# Editing a minibinder against a DUF866-domain-containing protein

The target was a DUF866-domain-containing protein from Saccharomycetales.

Target sequence: MVKFLLKASAELSNVTGLEPSDTPEHPYEYTFQIECTKCRTTHDKDIQINQYEKHEISGSRGEASFVFRCKECKHEHSASILRTNEKLSTTEDSVNDKASATILEIDARGIDFLKFIPIGEFSAVGSETNTKFADIDLSEGEWYDVDEKSNDEVSIVDVSWEISRS

Starting binder sequence: NEEDLPPEELLALLERRREELLQEQKEVAEWYANNPEEAKYYYMESKIVALALMMTERRMAKTRRRIAAAQ

Predicted starting complex, target first:
Amino acid sequence: MVKFLLKASAELSNVTGLEPSDTPEHPYEYTFQIECTKCRTTHDKDIQINQYEKHEISGSRGEASFVFRCKECKHEHSASILRTNEKLSTTEDSVNDKASATILEIDARGIDFLKFIPIGEFSAVGSETNTKFADIDLSEGEWYDVDEKSNDEVSIVDVSWEISRS
Amino acid sequence: NEEDLPPEELLALLERRREELLQEQKEVAEWYANNPEEAKYYYMESKIVALALMMTERRMAKTRRRIAAAQ
């Protein structure tokens, strides 16, 4: 079993608490490019995992967030994700509004996670206003809006994602 | 790189890819209907094809906007 971390970094202006919009009623679907570690085949299509679905692992009573059979080697592989409680937030010590957070822990068996694709919606709040932004689209690596309470521009820019082994 | 194609050529490529994915979706559904012992894997294969279709359609919409803006 191998553990991965999904980390996010971004520059936040007049917003804080950036996280995936992820609830039991509307789960966030985490999109990844993956590779089978047994046959080293990169899967030709991206896969989606959410934190609320559980799927049976063959030959056991165990469950995982994602259960997959490789088309090439026919072996069953599995991964489970756990949302941390971290959000991308600015602090008084932040320089140039840079923020980072570990979003997910990923426990994988037979799967390498190569790339995260931020397709879903994100949420954040106005730093001083608590104005809620609930449908943030980061697919292009940036987002801009206006906080109606302050009439100030808000932004999220230089968005980057990293998957690392821990 | 396919993004370097003229946008009309890229759109034609994406349309062909979409048709292939629709056929794959149909084949996946038929295969699992004929192989019920494998039913536990259908959810994932269905999601994989559905995501690929959605991404292809997003790229087609973007490409159509490029064509319209050039006219």

All structures here were computed rather than measured, so every effect on binding is a prediction.

## The binder's second helix and the target's charged side chains

Round 1 made three edits in the binder's second helix: E to K at position 38, Y to R at 43 and E to L at 45. The variant was predicted to associate far less readily than the reference, meaning the best design so far, and could not be placed confidently on the target. Binder E38 and E45 had formed salt bridges with target R69 and K71, while Y43 had rested on target H55 and hydrogen-bonded to the backbone of V67. Added positive charge near R69 may have been repulsive, but no edit was isolated.

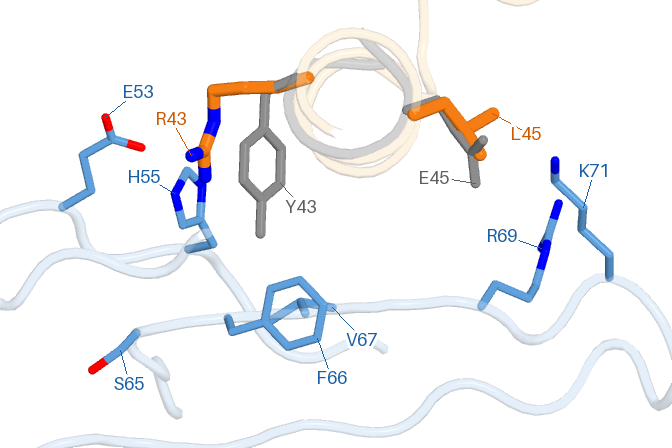
Y to R at 43 and E to L at 45, laid onto the reference pose near target H55, V67 and K71, with old side chains gray, new ones orange and target residues blue. Here and below, any dashes link polar atoms that lie close in one sampled model; some don't hold up in repeat predictions, and the text doesn't count them.

Round 2 changed E to T at position 24, in the first helix, and Y to F at 41, in the second. The predicted outcome was no real change in binding, and the reference stayed. T24 gave up a salt bridge with target K45. F41 still lay against target R69 but, lacking a hydroxyl, lost the hydrogen bond to E76. Neither polar contact appeared essential.

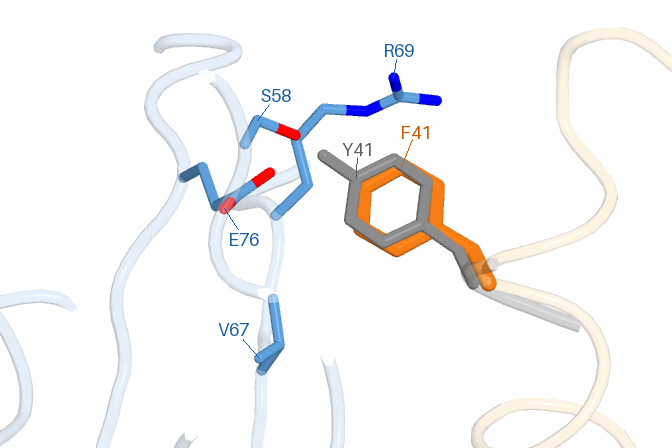
Y to F at 41, with target R69 and E76.

Round 3 changed Y to D at position 41 and I to F at 48. This variant was expected to bind less avidly than the reference, and its placement was uncertain. Binder Y41 had covered target R69 and E76, and binder I48 had fitted against target K45 and I47. A short acid in place of the ring, extra bulk at 48, or both could have spoiled the fit.

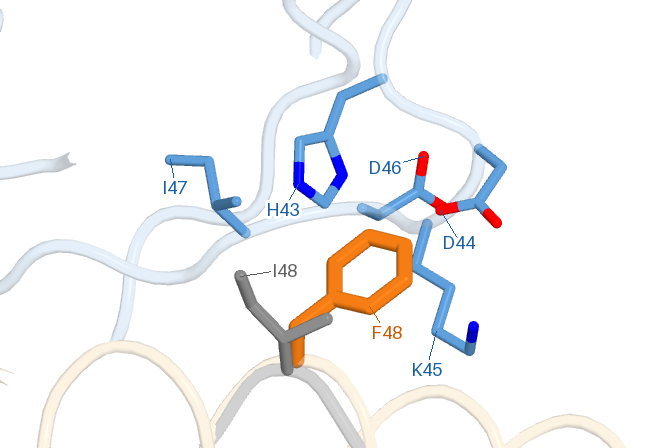
I to F at 48, laid onto the reference pose near target K45 and I47.

Round 4 combined E to Y at position 38, Y to M at 43 and A to Y at 52. Predicted binding was essentially unchanged, so the edits were left behind. Y38 replaced the salt bridge to target R69 with packing and a hydrogen bond. Y52 kept alanine's contact with target K45 and added hydrogen bonds to the side chain and backbone of D46, whereas M43 lost its hold on the target. Gains and losses may have cancelled.

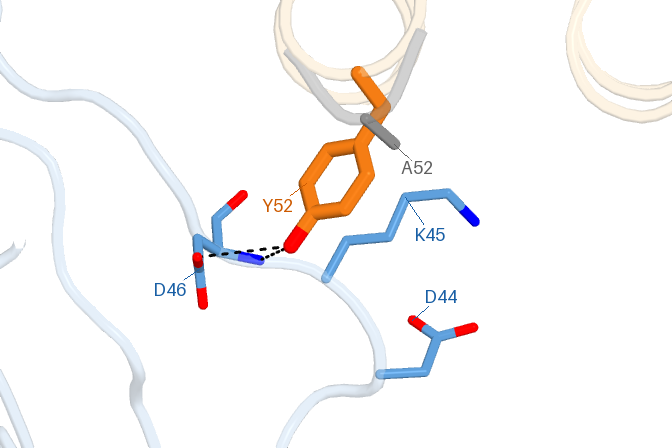
A to Y at 52, with target K45 and D46.

Round 5 changed only Y to E at position 41. The model made this a far worse binder than the reference, with no dependable binding mode. The edit removed the ring lying on target R69 and E76 and introduced a negative charge where E76 had accepted a hydrogen bond. Since phenylalanine had been tolerated, the lost ring or the new charge probably mattered more than the lost hydroxyl.

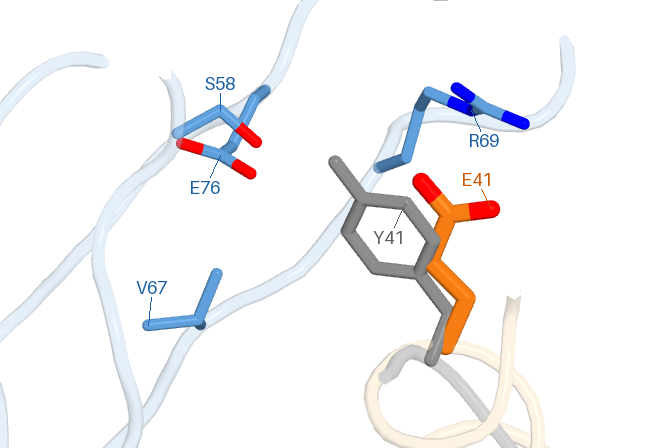
Y to E at 41, laid onto the reference pose near target R69 and E76.

Round 6 changed only E to R at position 45. The variant was predicted to associate far less readily than the reference, and no reliable complex emerged. The glutamate had paired with target K71, so arginine would have set one positive charge against another. Repulsion was a plausible cause, although reversing a charge does not show that the original salt bridge was needed.

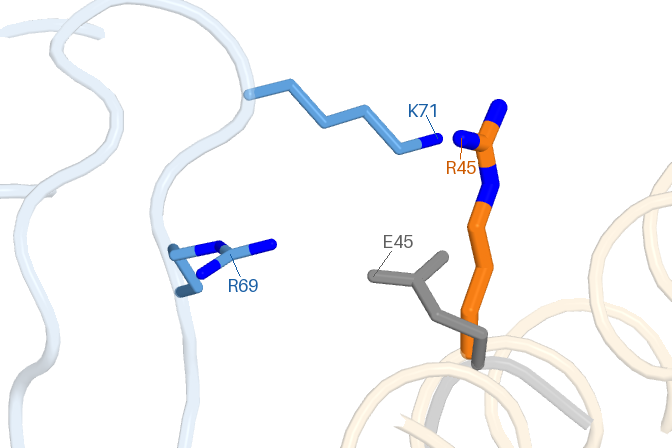
E to R at 45, laid onto the reference pose near target R69 and K71.

Round 7 changed K to R at position 40, E to Q at 45 and A to R at 52. The computed outcome was a large loss of binding, with the binder's position unresolved. Binder K40 had reached target S58, E76 and the backbone of E56, a network that arginine's broader tip might not fit. Q45 could form no salt bridge with target K71, and R52 brought positive charge to a site beside target K45. These effects could not be separated.

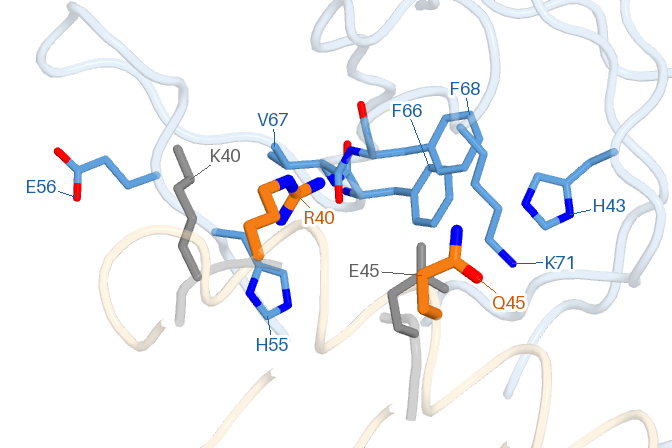
K to R at 40 and E to Q at 45, laid onto the reference pose near target E56, F68 and K71.

## The middle of the second helix and its neighbors

Round 8 changed K to L at position 47. The variant was expected to bind more avidly and became the reference. Binder K47 had formed salt bridges with target E29 and E53, while leucine made no lasting contact. Elsewhere, binder M44 gained packing on target H55 and binder L51 on target I47, and Y43 lost its backbone hydrogen bond to target V67. The helix may have settled differently, but the contacts did not clearly explain the gain.

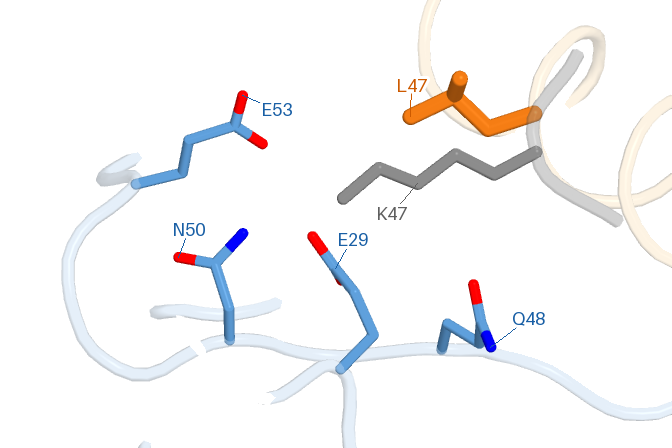
K to L at 47, with target E29, Q48 and E53.

Round 9 paired M to Q at position 44 with L to F at 51. Predicted binding increased, and both edits were carried forward. Q44 kept methionine's contact with target F66 but not with H55. Binder L51 had touched target D46, I47 and Q48, whereas F51 lay across T31, Q48 and I119. The broad ring may have covered this partly nonpolar patch better, though the gain belonged to the pair.

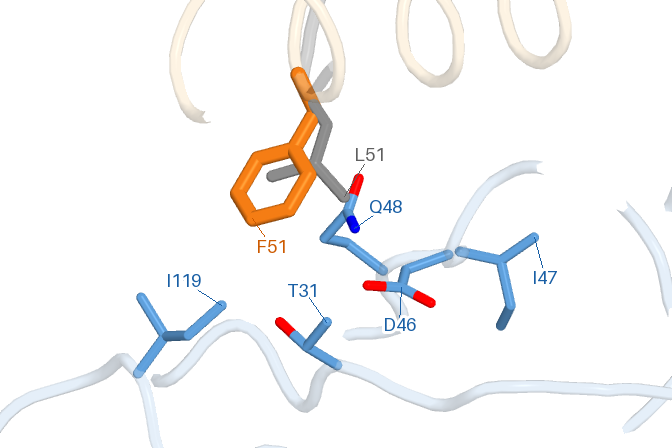
L to F at 51, with target T31, Q48 and I119.

Round 10 changed Y to L at position 32, K to T at 40 and E to I at 45. The result was a far worse predicted binder than the reference, without a trustworthy placement. Binder Y32, in the first helix, had only grazed target K71. Threonine was probably too short for lysine's network with target E56, S58 and E76, and isoleucine could not pair with K71. Blame could not be assigned to one edit.

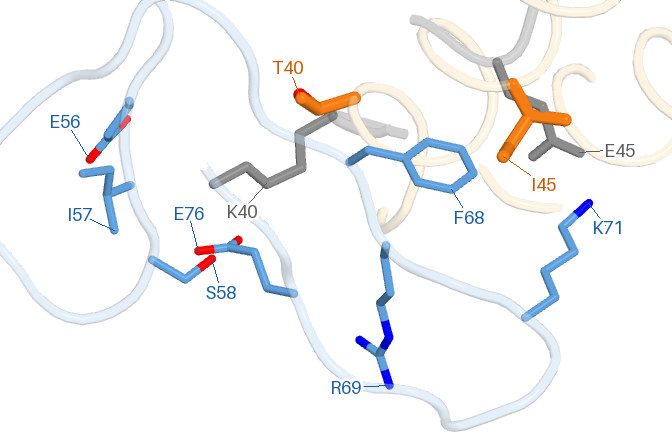
K to T at 40 and E to I at 45, laid onto the reference pose near target S58, K71 and E76.

Round 11 changed Y to R at position 43 and F to S at 51. The variant was predicted to associate less readily than the reference. R43 turned a hydrogen bond with target E53 into a salt bridge but gave up packing on H55, which binder Q44 now touched. S51 hydrogen-bonded to target Q48 but no longer reached T31 or I119. The new polar contacts apparently did not repay the loss of two rings.

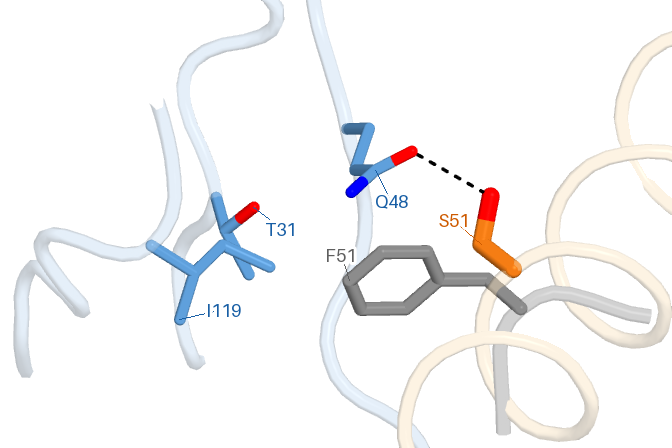
F to S at 51, with target T31, Q48 and I119.

Round 12 changed Y to I at position 32, Y to R at 41 and F to L at 51. The modelled outcome was a large loss of binding. I32 made no stable contact, and L51 returned to target D46, I47 and Q48. Where binder Y41 had packed on target F68, R69 and E76, arginine put a like charge close to R69. The binder shifted, breaking its E38 salt bridge and both K40 hydrogen bonds, which suggested that repulsion contributed.

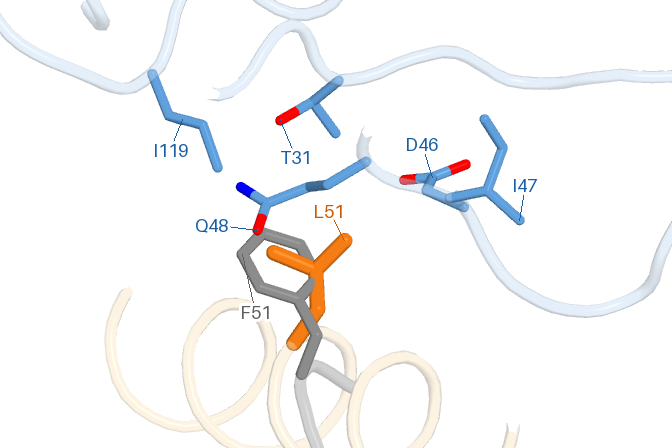
F to L at 51, with target T31, D46, I47, Q48 and I119.

Round 13 changed V to A at position 28, L to K at 47 and V to F at 49. The variant was expected to bind more avidly and became the reference. Position 28 made no steady contact with either side chain. K47 recovered the salt bridges with target E29 and E53 and packed on Q48, while F49 offered target K45 a larger surface than valine had. Binder Y41 switched a hydrogen bond from target S58 to R69. Because removing K47 had helped in round 8, either its value depended on its neighbors or the other edits supplied the gain.

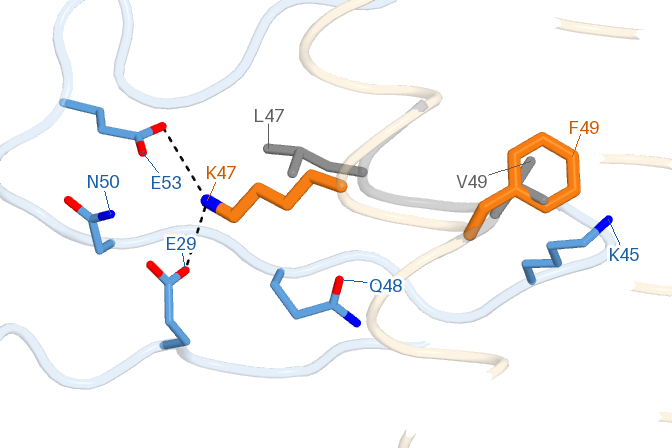
L to K at 47 and V to F at 49, with target E29, K45 and E53.

## Positions around the target's R69, K71 and K45

Round 14 changed W to Y at position 31, in the first helix, and A to S at 39, in the second. Predicted binding neither rose nor fell appreciably, and the reference was kept. Neither original residue had held the target. Y31 only brushed target R69, S39 stayed out of contact, and binder Y41 lost its hydrogen bond to R69. Both positions seemed peripheral.

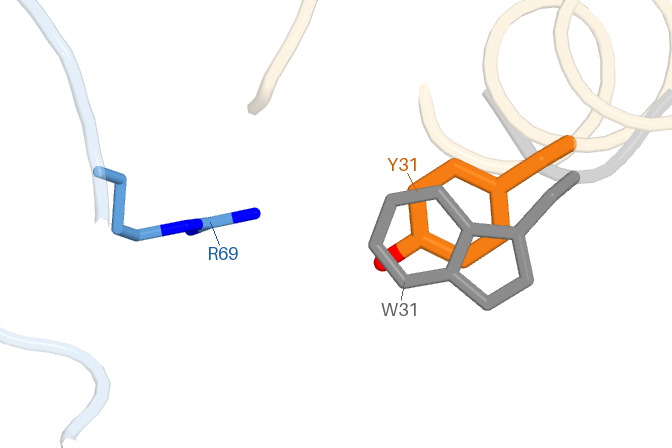
W to Y at 31, with target R69.

Round 15 combined A to S at position 39 with E to T at 45. The variant was computed to be about as good a binder as the reference and was not adopted. S39 again made no contact, and T45 gave up the salt bridge with target K71 without replacing it. That bridge was therefore probably dispensable here, and its loss alone was a doubtful explanation for rounds 1, 6, 7 and 10.

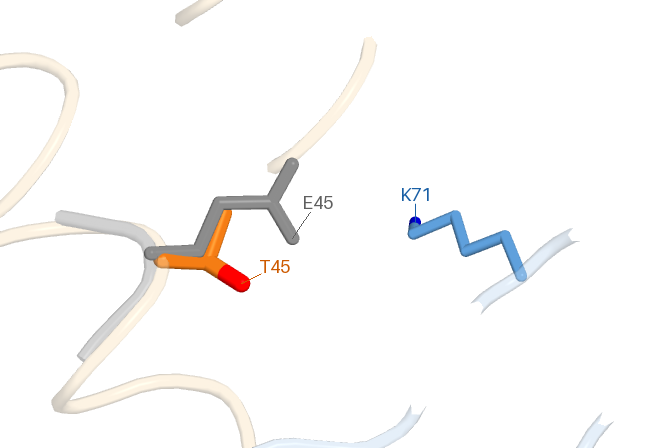
E to T at 45, with target K71.

Round 16 changed K to S at position 47 and F to E at 49. The variant was predicted to associate far less readily than the reference and found no convincing position on the target. Serine was too short for lysine's bridges to target E29 and E53, and glutamate removed the ring lying on target K45. Although glutamate could in principle pair with that lysine, nonpolar contact with its long side chain may have been worth more. Neither edit was tested alone.

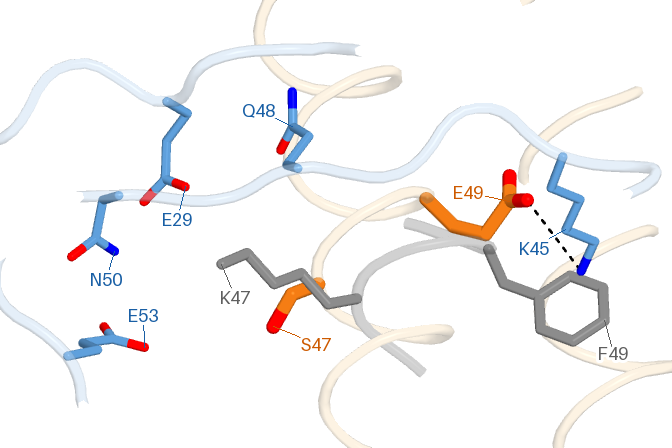
K to S at 47 and F to E at 49, laid onto the reference pose near target E29, K45 and E53.

Round 17 changed A to S at position 39, E to W at 45 and S to T at 46. The predicted outcome was a gain in binding, and all three edits entered the reference. Positions 39 and 46 made no steady target contact before or after. W45 traded the salt bridge for packing on target F68 and K71, where an indole could cover both an aromatic ring and lysine's hydrocarbon stretch. This was the likeliest source of the gain, though T46 could have contributed.

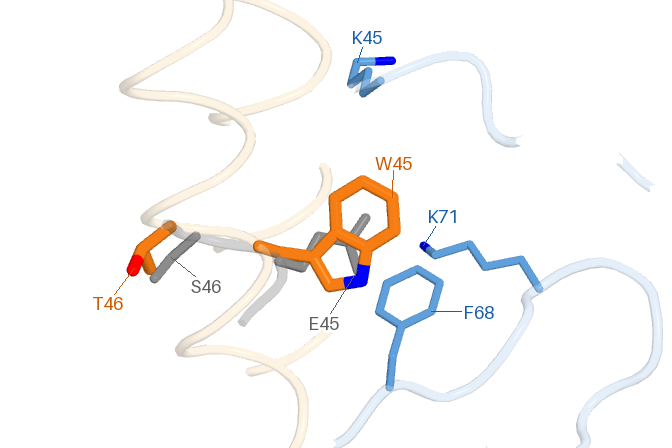
E to W at 45 and S to T at 46, with target K45, F68 and K71.

Round 18 changed Y to W at position 41, Q to M at 44 and F to V at 49. The variant was expected to bind far less avidly than the reference. W41 added packing on target V67 but lost tyrosine's hydrogen bonds to R69 and E76. M44 reached target H55 and V67 as well as F66, and V49 still touched target K45. Elsewhere, binder Y43 lost packing on target E53, and binder R58 its hydrogen bond to target S139. Extra bulk may have disturbed the fit, but the contacts did not clearly account for so large a loss.

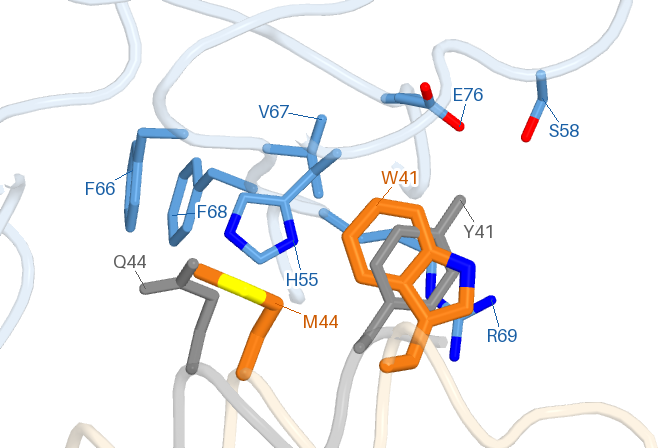
Y to W at 41 and Q to M at 44, with target H55, F66, V67, R69 and E76.

## What this target wants from a binder

The best design came from round 17. It had a confidently modelled interface and was predicted to bind far better than the start. It carried A28, S39, Q44, W45, T46, F49 and F51, with the original K47 restored.

Final binder sequence: NEEDLPPEELLALLERRREELLQEQKEAAEWYANNPEESKYYYQWTKIFAFALMMTERRMAKTRRRIAAAQ

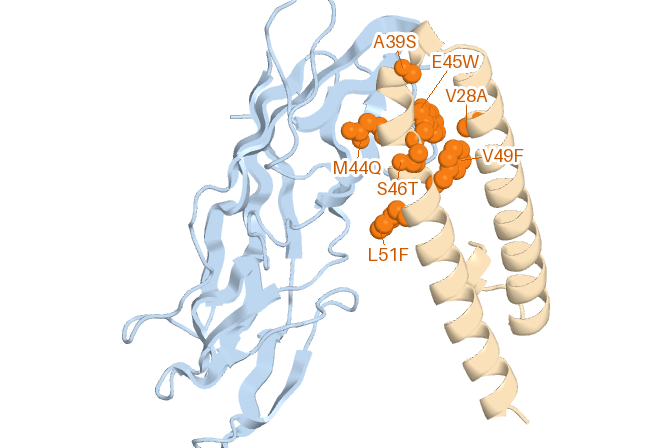
The final complex, with the target pale blue, the binder pale orange and side chains that differ from the start shown as orange spheres.

The predictions favored an interface carried by the binder's second helix, with aromatic rings resting on nonpolar groups and long polar side chains. Position 41 suited tyrosine against target F68, R69 and E76, and tolerated phenylalanine. The favored combination also placed W45 on target F68 and K71, F49 on target K45, and F51 on target T31, Q48 and I119, although each arrived with other edits. Binder Y43, Q44, I48 and M55 completed the packing on target H55, F66, I47 and I119, respectively.

Among polar contacts, the predictions favored keeping binder K40 by target E56, S58 and E76, though it was never edited alone. Binder K47 complemented target E29 and E53, but its benefit was uncertain. The salt bridges from positions 24, 38 and 45 appeared replaceable.

The clearest things to avoid were glutamate at 41 and arginine at 45, each sufficient for a large predicted loss. Combined edits also argued against other charged residues or tryptophan at 41, an acid at 49 and a small polar side chain at 51.